Scientist: This site mixes greasy side chains with charged ones, so how does a minibinder cover the former without stranding the latter? The target is a PCI domain-containing protein from Mesangiospermae.

Target sequence: MTDIDPSVYASYYWVSSQYHKFRQEFADFYRSALLYLAYTSVASLSESFKLDLAFDLSLSALLGDNIYNFGELLAHPIITSLLGTRVEWLYHILQAFNSGDLARYQELCHVHNAALRAQPALVENEKKLSEKINILCLMEIIFSRPSEDRTIPLKVIAERTKLPIEDVEHLLMKSLSVHLIEGTIDQVEGTVHVSWVQPRVLGIPQIKSLRDRLDNWVGKVQTAWLSIEAETPDLVAA

Starting binder: SMSLKEIVKELAEELIQIIEDDKDYFSQDNLRDFLSEAHQRKEAIDNTDDDEELKKILIGLVRLQRRVAQ

The predicted pose of the binder on its target:
């Protein structure tokens, strides 16, 4: 793909991100804004623009449905804009989510209570945040075990998440339903057998690379189809 | 200039490679379903020289790509 200026992609994804921000569609904003940054030089952006965008990306990552990989954002140069500012606590919350560190998240909520309560989106979505960090904690518990030793007592999960057993079962069912893990719950033995857990280390370069390759592939198909139509113009277009 | 069969085969192989290169992105169920369909369509290419059949296979690959991209 050599015929489309990267600035056209950047403009498209910026407009898309602003549409999703207006509609409070956190996950769609997050993905669109990261794609915008993939086609933009961060060095060319003003400091205030970078800070505002880093803040919005951080909130959207935390609040976005089905966003469980935070390493991509934490590795991005844009996120350093939070450091040394009044919103640096947001960077530390992202780190806690990235590592599935429930205790650290709880500590940060206590230390920065006033700042967190000043953010209506976080206050209104406190239950969603709690569920997400519990899922990430669960994934870390599972991931830290060897693949041949992933029959885990529900009691171990309950102790690590500080949840009653019935809430652990709900957490596991939620994680299975969103396809972050594959496995079976044995309620008689009080265990879960996990056959697969989604790797949390996939970053923005891999997501961008996959999407770019799929888009480029579609472009190749379109080019091939037009060549076929030019040779045999009575054929049905796809 | 390549023949239609050669073009469709290269596109099928590239789509398979894209899926395999990022296999960790997909759940086990989705990965199995995507690769099974992609390989089935690739084998169909080898079994035909009919341009109309090759176009149908290409449309099938595009529909698969849309599901992979979701």
């Amino acid at each position: 793909m050599t015929d489309i200026d990267p600035s056209v992609y950047a403009s498209y994804y910026w407009v898309s991100s602003q549409y999703h921000k207006f509609r409070q569609e956190f996950a769609d904003f997050y993905r669109s804004a990261l794609l915008y940054l993939a086609y933009t030089s961060v060095a060319s952006l003003s400091e205030s623009f970078k800070l505002d965008l880093a803040f919005d990306l951080s909130l959207s990552a935390l609040l976005g449905d089905n966003i469980y990989n935070f390493g991509e954002l934490l590795a991005h140069p844009i996120i350093t804009s939070l450091l040394g500012t009044r919103v640096e606590w947001l960077y530390h919350i992202l780190q806690a989510f990235n590592s599935g560190d429930l205790a650290r998240y709880q500590e940060l909520c206590h230390v920065h209570n006033a700042a967190l309560r000043a953010q209506p989106a976080l206050v209104e979505n406190e239950k969603k945040l709690s569920e997400k960090i519990n899922i990430l904690c669960l994934m870390e518990i599972i991931f830290s075990r060897p693949s041949e030793d992933r029959t885990i007592p529900l009691k171990v999960i309950a102790e690590r998440t500080k949840l009653p057993i019935e809430d652990v079962e709900h957490l596991l069912m939620k994680s299975l339903s969103v396809h972050l893990i594959e496995g079976t719950i044995d309620q008689v033995e009080g265990t879960v057998h996990v056959s697969w857990v989604q790797p949390r280390v996939l970053g923005i370069p891999q997501i961008k690379s996959l999407r770019d390759r799929l888009d480029n592939w579609v472009g190749k198909v379109q080019t091939a189809w037009l060549s076929i139509e030019a040779e045999t113009p009575d054929l049905v277009a796809a | 200039s390549m023949s239609l069969k050669e073009i469709v085969k290269e596109l099928a192989e590239e789509l398979i490679q894209i899926i395999e290169d990022d296999k960790d992105y997909f759940s086990q169920d989705n990965l199995r379903d995507f690769l099974s369909e992609a390989h089935q369509r690739k084998e169909a290419i080898d079994n035909t020289d009919d341009d109309e059949e090759l176009k149908k296979i290409l449309i099938g690959l595009v529909r698969l790509q849309r599901r992979v991209a979701q």

Colleague: The start has no reliable placement on the target. All structures here are computed, and every verdict on binding comes from a predicted interface score, not a measurement.

Scientist: The first round swaps the binder's Lys23Tyr and Lys42Arg. What happens?

Colleague: Predicted binding is greatly improved, making this the current lead. Tyr23, on the first helix, nestles against target Tyr30, Arg31, Leu34 and Leu35, while Arg42 finds no lasting partner. An aromatic ring plausibly suits that largely greasy patch, though neither swap is tested alone.

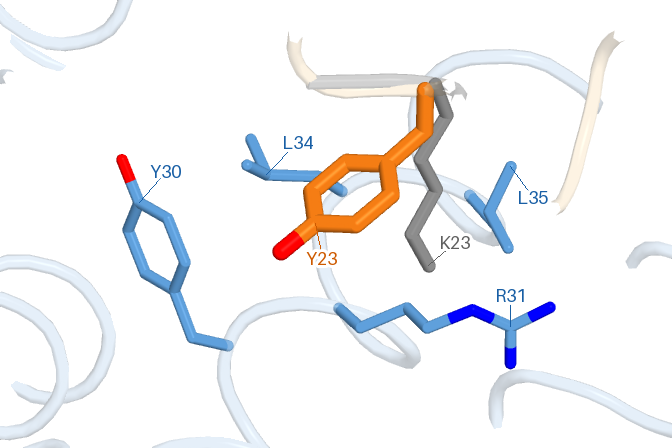
Lys23Tyr beside target Tyr30, Arg31, Leu34 and Leu35, with the old side chain gray, the new orange and the target blue. These views use one predicted model apiece and draw its polar contacts as dashes; a bond that most other predictions lack is treated as absent in the text.

Scientist: What about Tyr23Trp with Gln65Ile?

Colleague: The pair badly underperforms in silico, and the placement becomes uncertain. Tryptophan may be too bulky for Tyr23's patch. On the third helix, isoleucine cannot make Gln65's hydrogen bond to the target's Leu214 backbone. Either could be responsible.

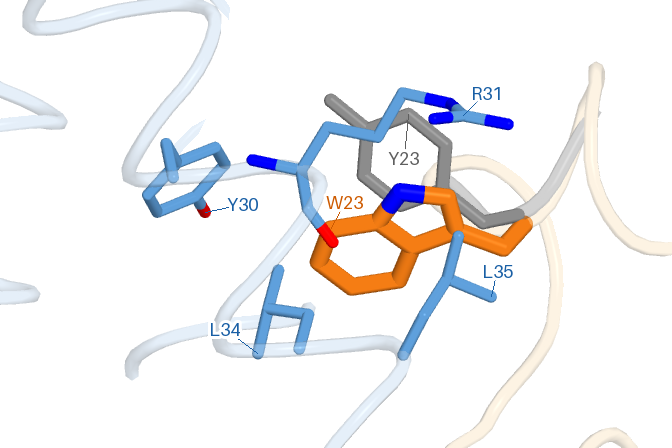
Tyr23Trp overlaid on the earlier pose, near target Tyr30, Arg31, Leu34 and Leu35.

Scientist: And Phe26Val with Arg63Leu?

Colleague: Predicted affinity is lower. Loop residue Phe26 only grazes the target, whereas Val26 meets target Arg200 and Val201 in a shifted pose. Position 63 stays unengaged. The shift costs binder Glu20 its contacts with target Tyr13 and Leu35, perhaps outweighing the gains.

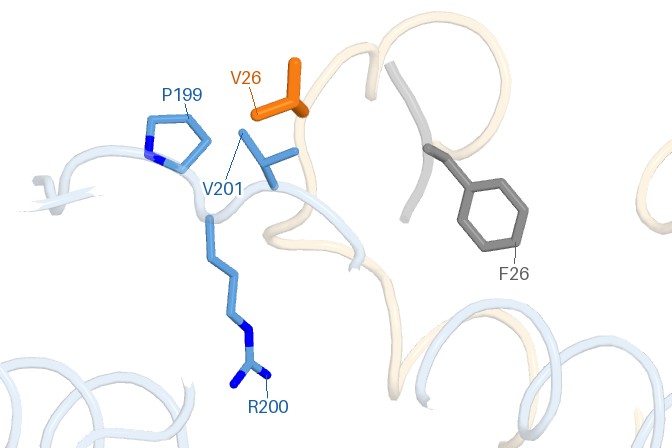
Phe26Val in the new pose, near target Pro199, Arg200 and Val201.

Scientist: Leu11Ala and Ile16Glu, on the first helix?

Colleague: That is a far poorer predicted binder, with no dependable pose. Leu11 lies against target Trp217, Lys220 and Val221, while Ile16 just brushes target Tyr39. Alanine probably leaves greasy surface uncovered, but the new charge may also hurt.

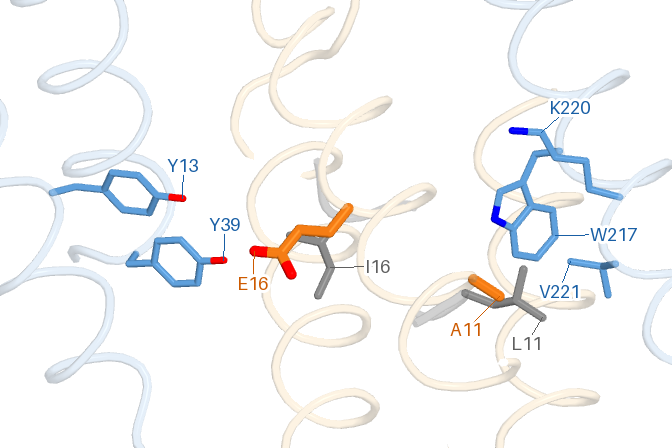
Leu11Ala and Ile16Glu with target Tyr13, Tyr39, Trp217, Lys220 and Val221.

Scientist: How do Tyr23Arg and Val62Ala fare?

Colleague: They are far inferior by the score, and the docking is uncertain. Arginine replaces a ring with a positive charge near target Arg31, and alanine trims Val62's cover over target Trp217 and Val221. Both could weaken hydrophobic packing.

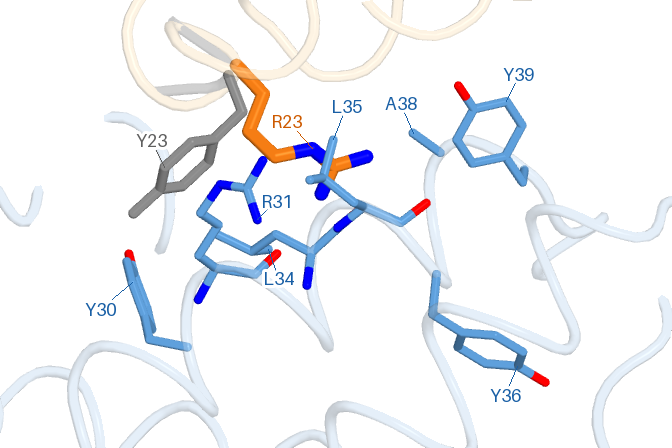
Tyr23Arg overlaid on the earlier pose, near target Tyr30, Arg31, Leu34 and Leu35.

Scientist: Next, His39Lys with Lys55Asp?

Colleague: Predicted binding is sharply reduced, without a trustworthy pose. His39, on the second helix, touches target Tyr9 and hydrogen-bonds to target Tyr39. Lys55 stretches along target Trp225, Ile228 and Leu235. Lysine lacks the ring and aspartate the reach, so either might matter.

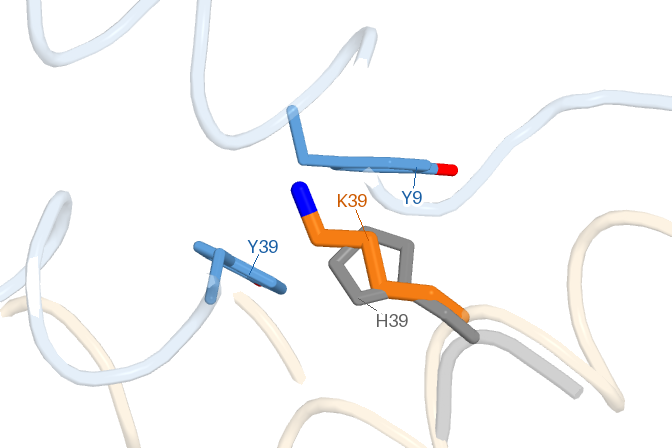
His39Lys beside target Tyr9 and Tyr39.

Scientist: Asp24Asn on its own?

Colleague: Predicted affinity is much lower, and the placement is again unreliable. Asp24 only skims target Glu72 and Gln206, so its contacts don't explain the drop.

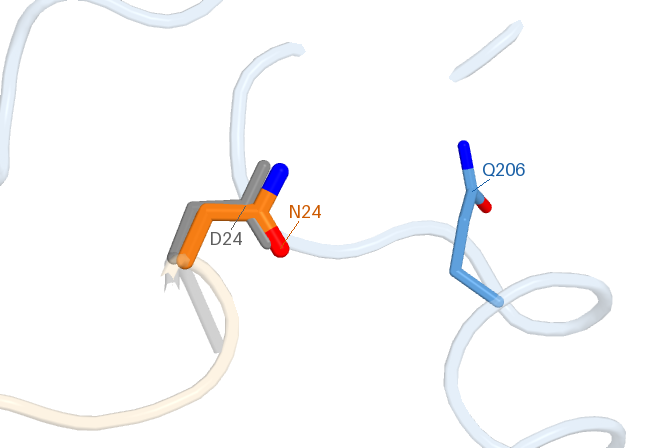
Asp24Asn near target Gln206.

Scientist: And Asp24Asn together with Gln28Tyr?

Colleague: This outperforms the current lead in silico, and both swaps stay. Asn24 remains peripheral. Gln28 engages only target His76, but Tyr28 spreads across target Leu37, Val42, His76 and Pro77 and hydrogen-bonds to the backbone of Leu37 and Thr40. Since Asn24 alone underperforms, tyrosine makes the difference here, probably by supplying both a ring and a hydroxyl.

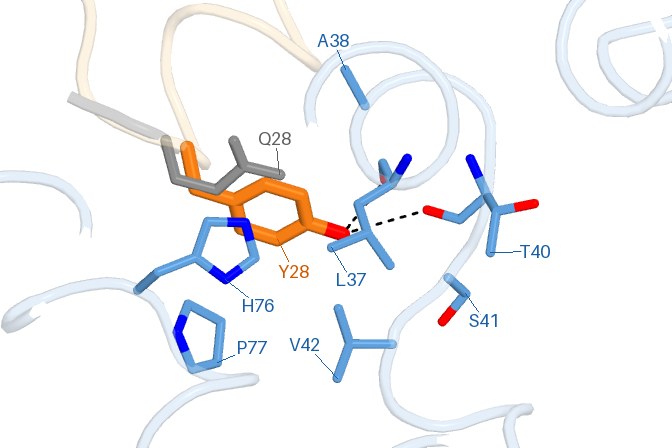
Gln28Tyr among target Leu37, Thr40, Val42, His76 and Pro77.

Scientist: What does Asp22Asn do?

Colleague: Predicted binding is improved, so it joins the current lead. Both side chains rest on target Leu210. A neutral amide may be easier to bury beside leucine than a carboxylate, though no new contact explains the gain.

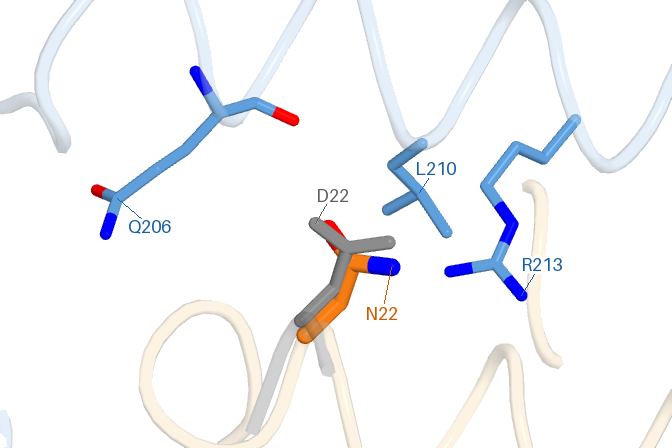
Asp22Asn near target Gln206, Leu210 and Arg213.

Scientist: Suppose Glu14Arg comes with the reversal Asn22Asp?

Colleague: The result is far inferior by the score. Glu14's salt bridge with target Lys220 gives way to neighboring positive charges, although Asp22 gains a bridge to target Arg213. Repulsion probably adds to the cost of undoing the previous swap.

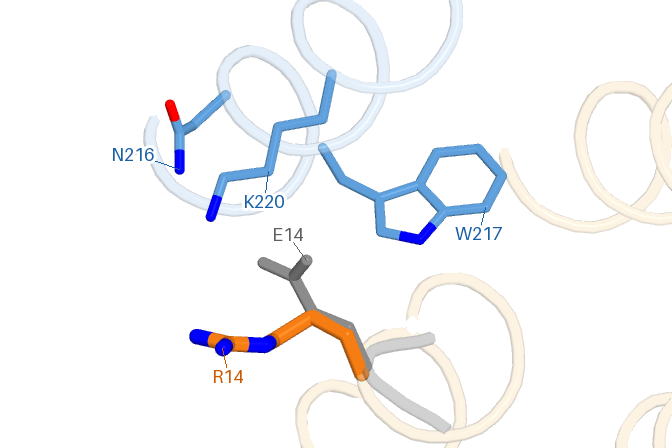
Glu14Arg near target Asn216, Trp217 and Lys220.

Scientist: Then Glu14Phe with Tyr25Phe?

Colleague: Predicted affinity is much lower. Phe14 still touches target Trp217 and Lys220 but cannot form the salt bridge. Phe25 keeps Tyr25's contacts with target Leu202 and Leu210. The lost charge pair is the likelier cause, though it isn't isolated.

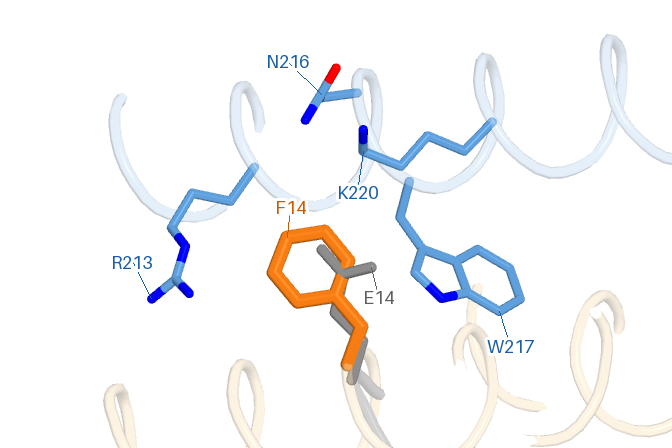
Glu14Phe near target Arg213, Trp217 and Lys220.

Scientist: Asp46Glu, on the second helix?

Colleague: Predicted binding is essentially unchanged, and the current lead stands. Asp46 grazes target Thr2, and Glu46 has no steady partner, so little seems at stake on this edge.

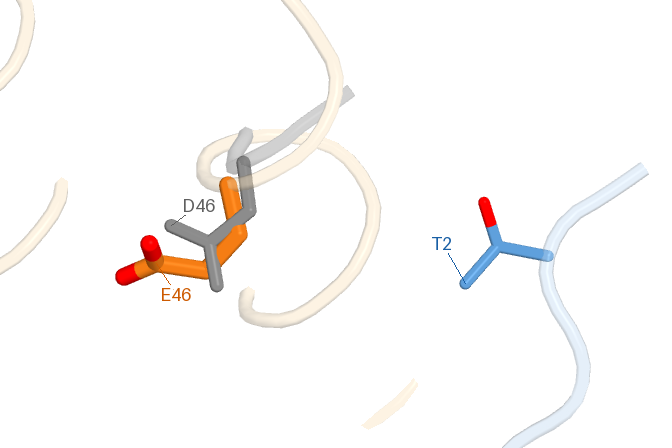
Asp46Glu near target Thr2.

Scientist: What comes of Ile18Glu?

Colleague: It is a poorer predicted binder. Ile18 sits against target Arg213, Leu214 and Trp217. Glutamate gains a salt bridge with Arg213 but leaves Trp217, and binder Glu14 loses packing too. The bridge apparently cannot repay the lost hydrophobic cover.

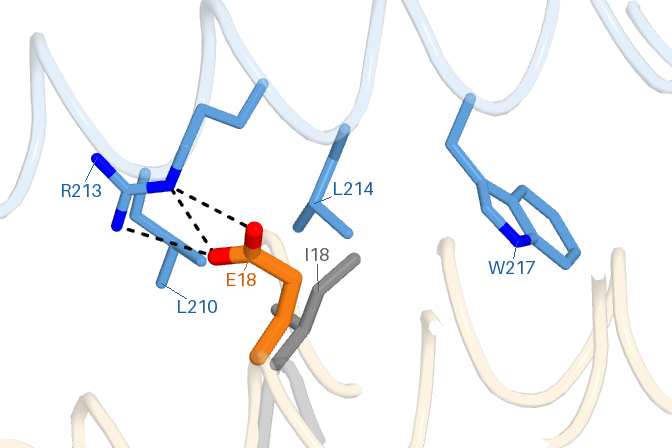
Ile18Glu among target Leu210, Arg213, Leu214 and Trp217.

Scientist: How about Glu20Pro?

Colleague: Predicted binding is greatly reduced. Glu20 hydrogen-bonds to target Tyr13 and Tyr39. Proline keeps contact with target Leu35 and gains a backbone bond to target Arg31, but its side chain cannot accept those tyrosine hydroxyls. It may also strain the helix.

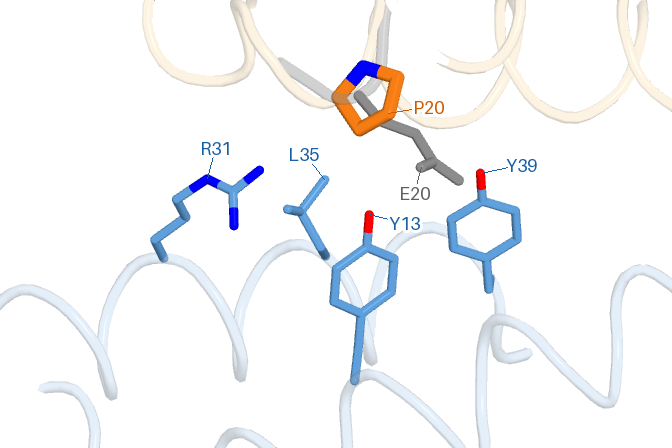
Glu20Pro near target Tyr13, Arg31, Leu35 and Tyr39.

Scientist: Leu11Met with Ile18Asp?

Colleague: They underperform in silico. The pose shifts, and Met11 keeps target Trp217 and Val221 but loses Lys220. Asp18 pairs with target Arg213 while abandoning Leu214 and Trp217. That echoes Glu18, although methionine may share the blame.

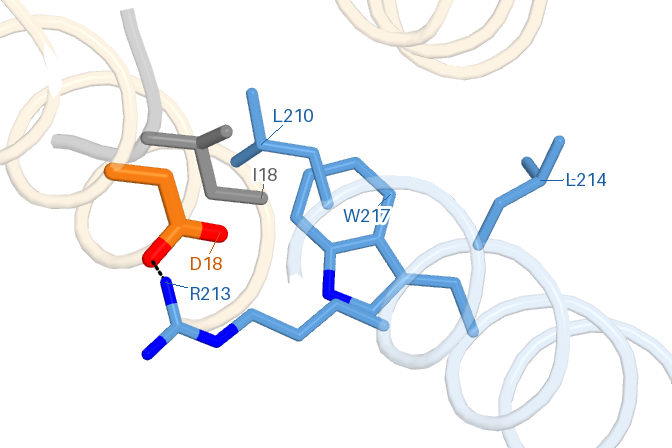
Ile18Asp among target Leu210, Arg213, Leu214 and Trp217.

Scientist: And Glu20Phe with Arg32Glu?

Colleague: Predicted affinity is far lower, with no settled docking. Phenylalanine, like proline, cannot keep Glu20's hydrogen bonds to the target tyrosines. Replacing Arg32, which rests on target Ala38, also reverses a charge, so the cause remains ambiguous.

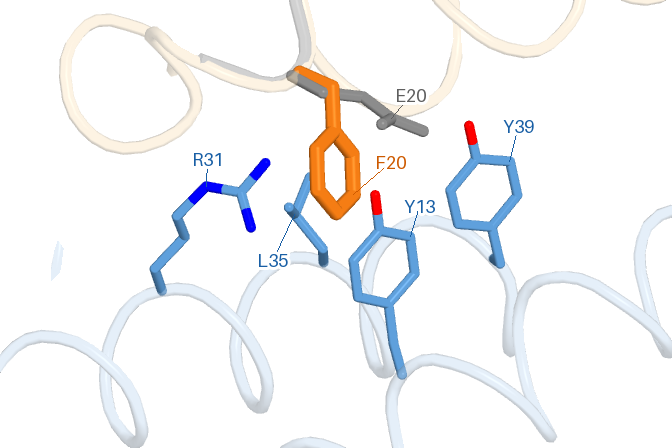
Glu20Phe overlaid on the earlier pose, near target Tyr13, Arg31, Leu35 and Tyr39.

Scientist: What of Tyr25Leu with Gln65Glu?

Colleague: This is a better predicted binder and becomes the current lead. Leu25 keeps target Leu210 and trades Leu202 for Gln206. Glu65 adds target Leu214 to Gln65's contacts with Trp217 and Val218. A snugger fit could explain it, but neither swap can be credited separately.

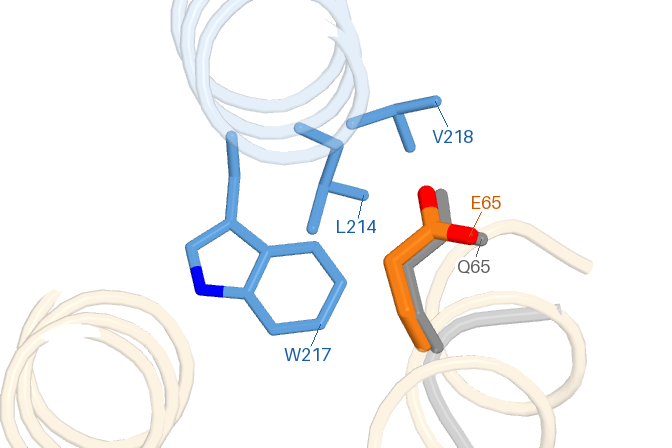
Gln65Glu against target Leu214, Trp217 and Val218.

Scientist: Arg32Met with Glu43Gln?

Colleague: Predicted binding is about the same, so neither is kept. Met32 holds onto target Ala38 without Arg32's hydrogen bond to the target's Thr40 backbone. Position 43 only brushes the start of the target chain either way. That bond and both charges seem dispensable, unless the effects cancel.

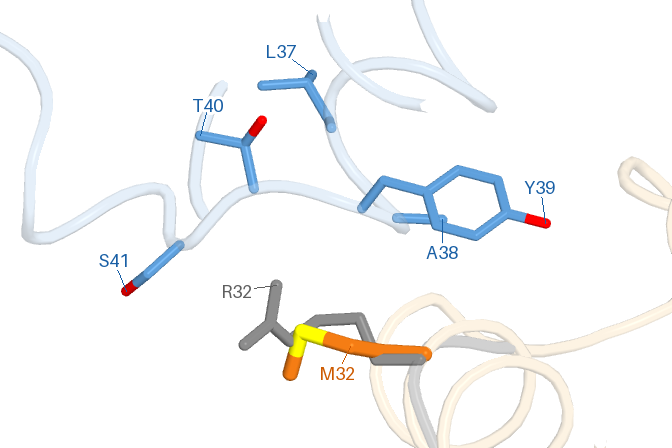
Arg32Met near target Leu37, Ala38 and Thr40.

Scientist: Which design is best overall?

Colleague: The one carrying Asp22Asn, Lys23Tyr, Asp24Asn, Tyr25Leu, Gln28Tyr, Lys42Arg and Gln65Glu. Its predicted affinity is far higher than the start's, and its modelled interface is confident.

Final binder: SMSLKEIVKELAEELIQIIEDNYNLFSYDNLRDFLSEAHQRREAIDNTDDDEELKKILIGLVRLERRVAQ

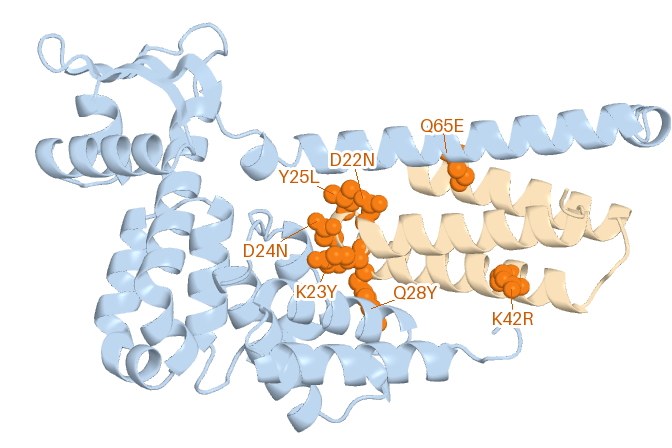
The final complex, with the target pale blue, the binder pale orange and side chains that differ from the start as orange spheres.

Scientist: So what does this target want?

Colleague: The predictions favor covering two greasy regions. In one, binder Tyr23 lies by target Leu34 and Leu35, and Tyr28 reaches target Leu37 and Pro77. In the other, binder Leu11, Ile18 and Val62 surround target Trp217, with Leu25 on nearby Leu210.

They also favor matched polar groups: binder Glu14 opposite target Lys220, Glu20 accepting hydrogen bonds from target Tyr13 and Tyr39, and neutral Asn22 beside target Leu210. Binder His39 and Lys55 look worth keeping, though they are only changed together.

They disfavor acids at binder position 18, even with a salt bridge, proline at 20, and Asn24 without Tyr28. On the evidence of paired swaps, they also argue against losing the acid at 14, shrinking 11 or 62, and putting tryptophan or arginine at 23.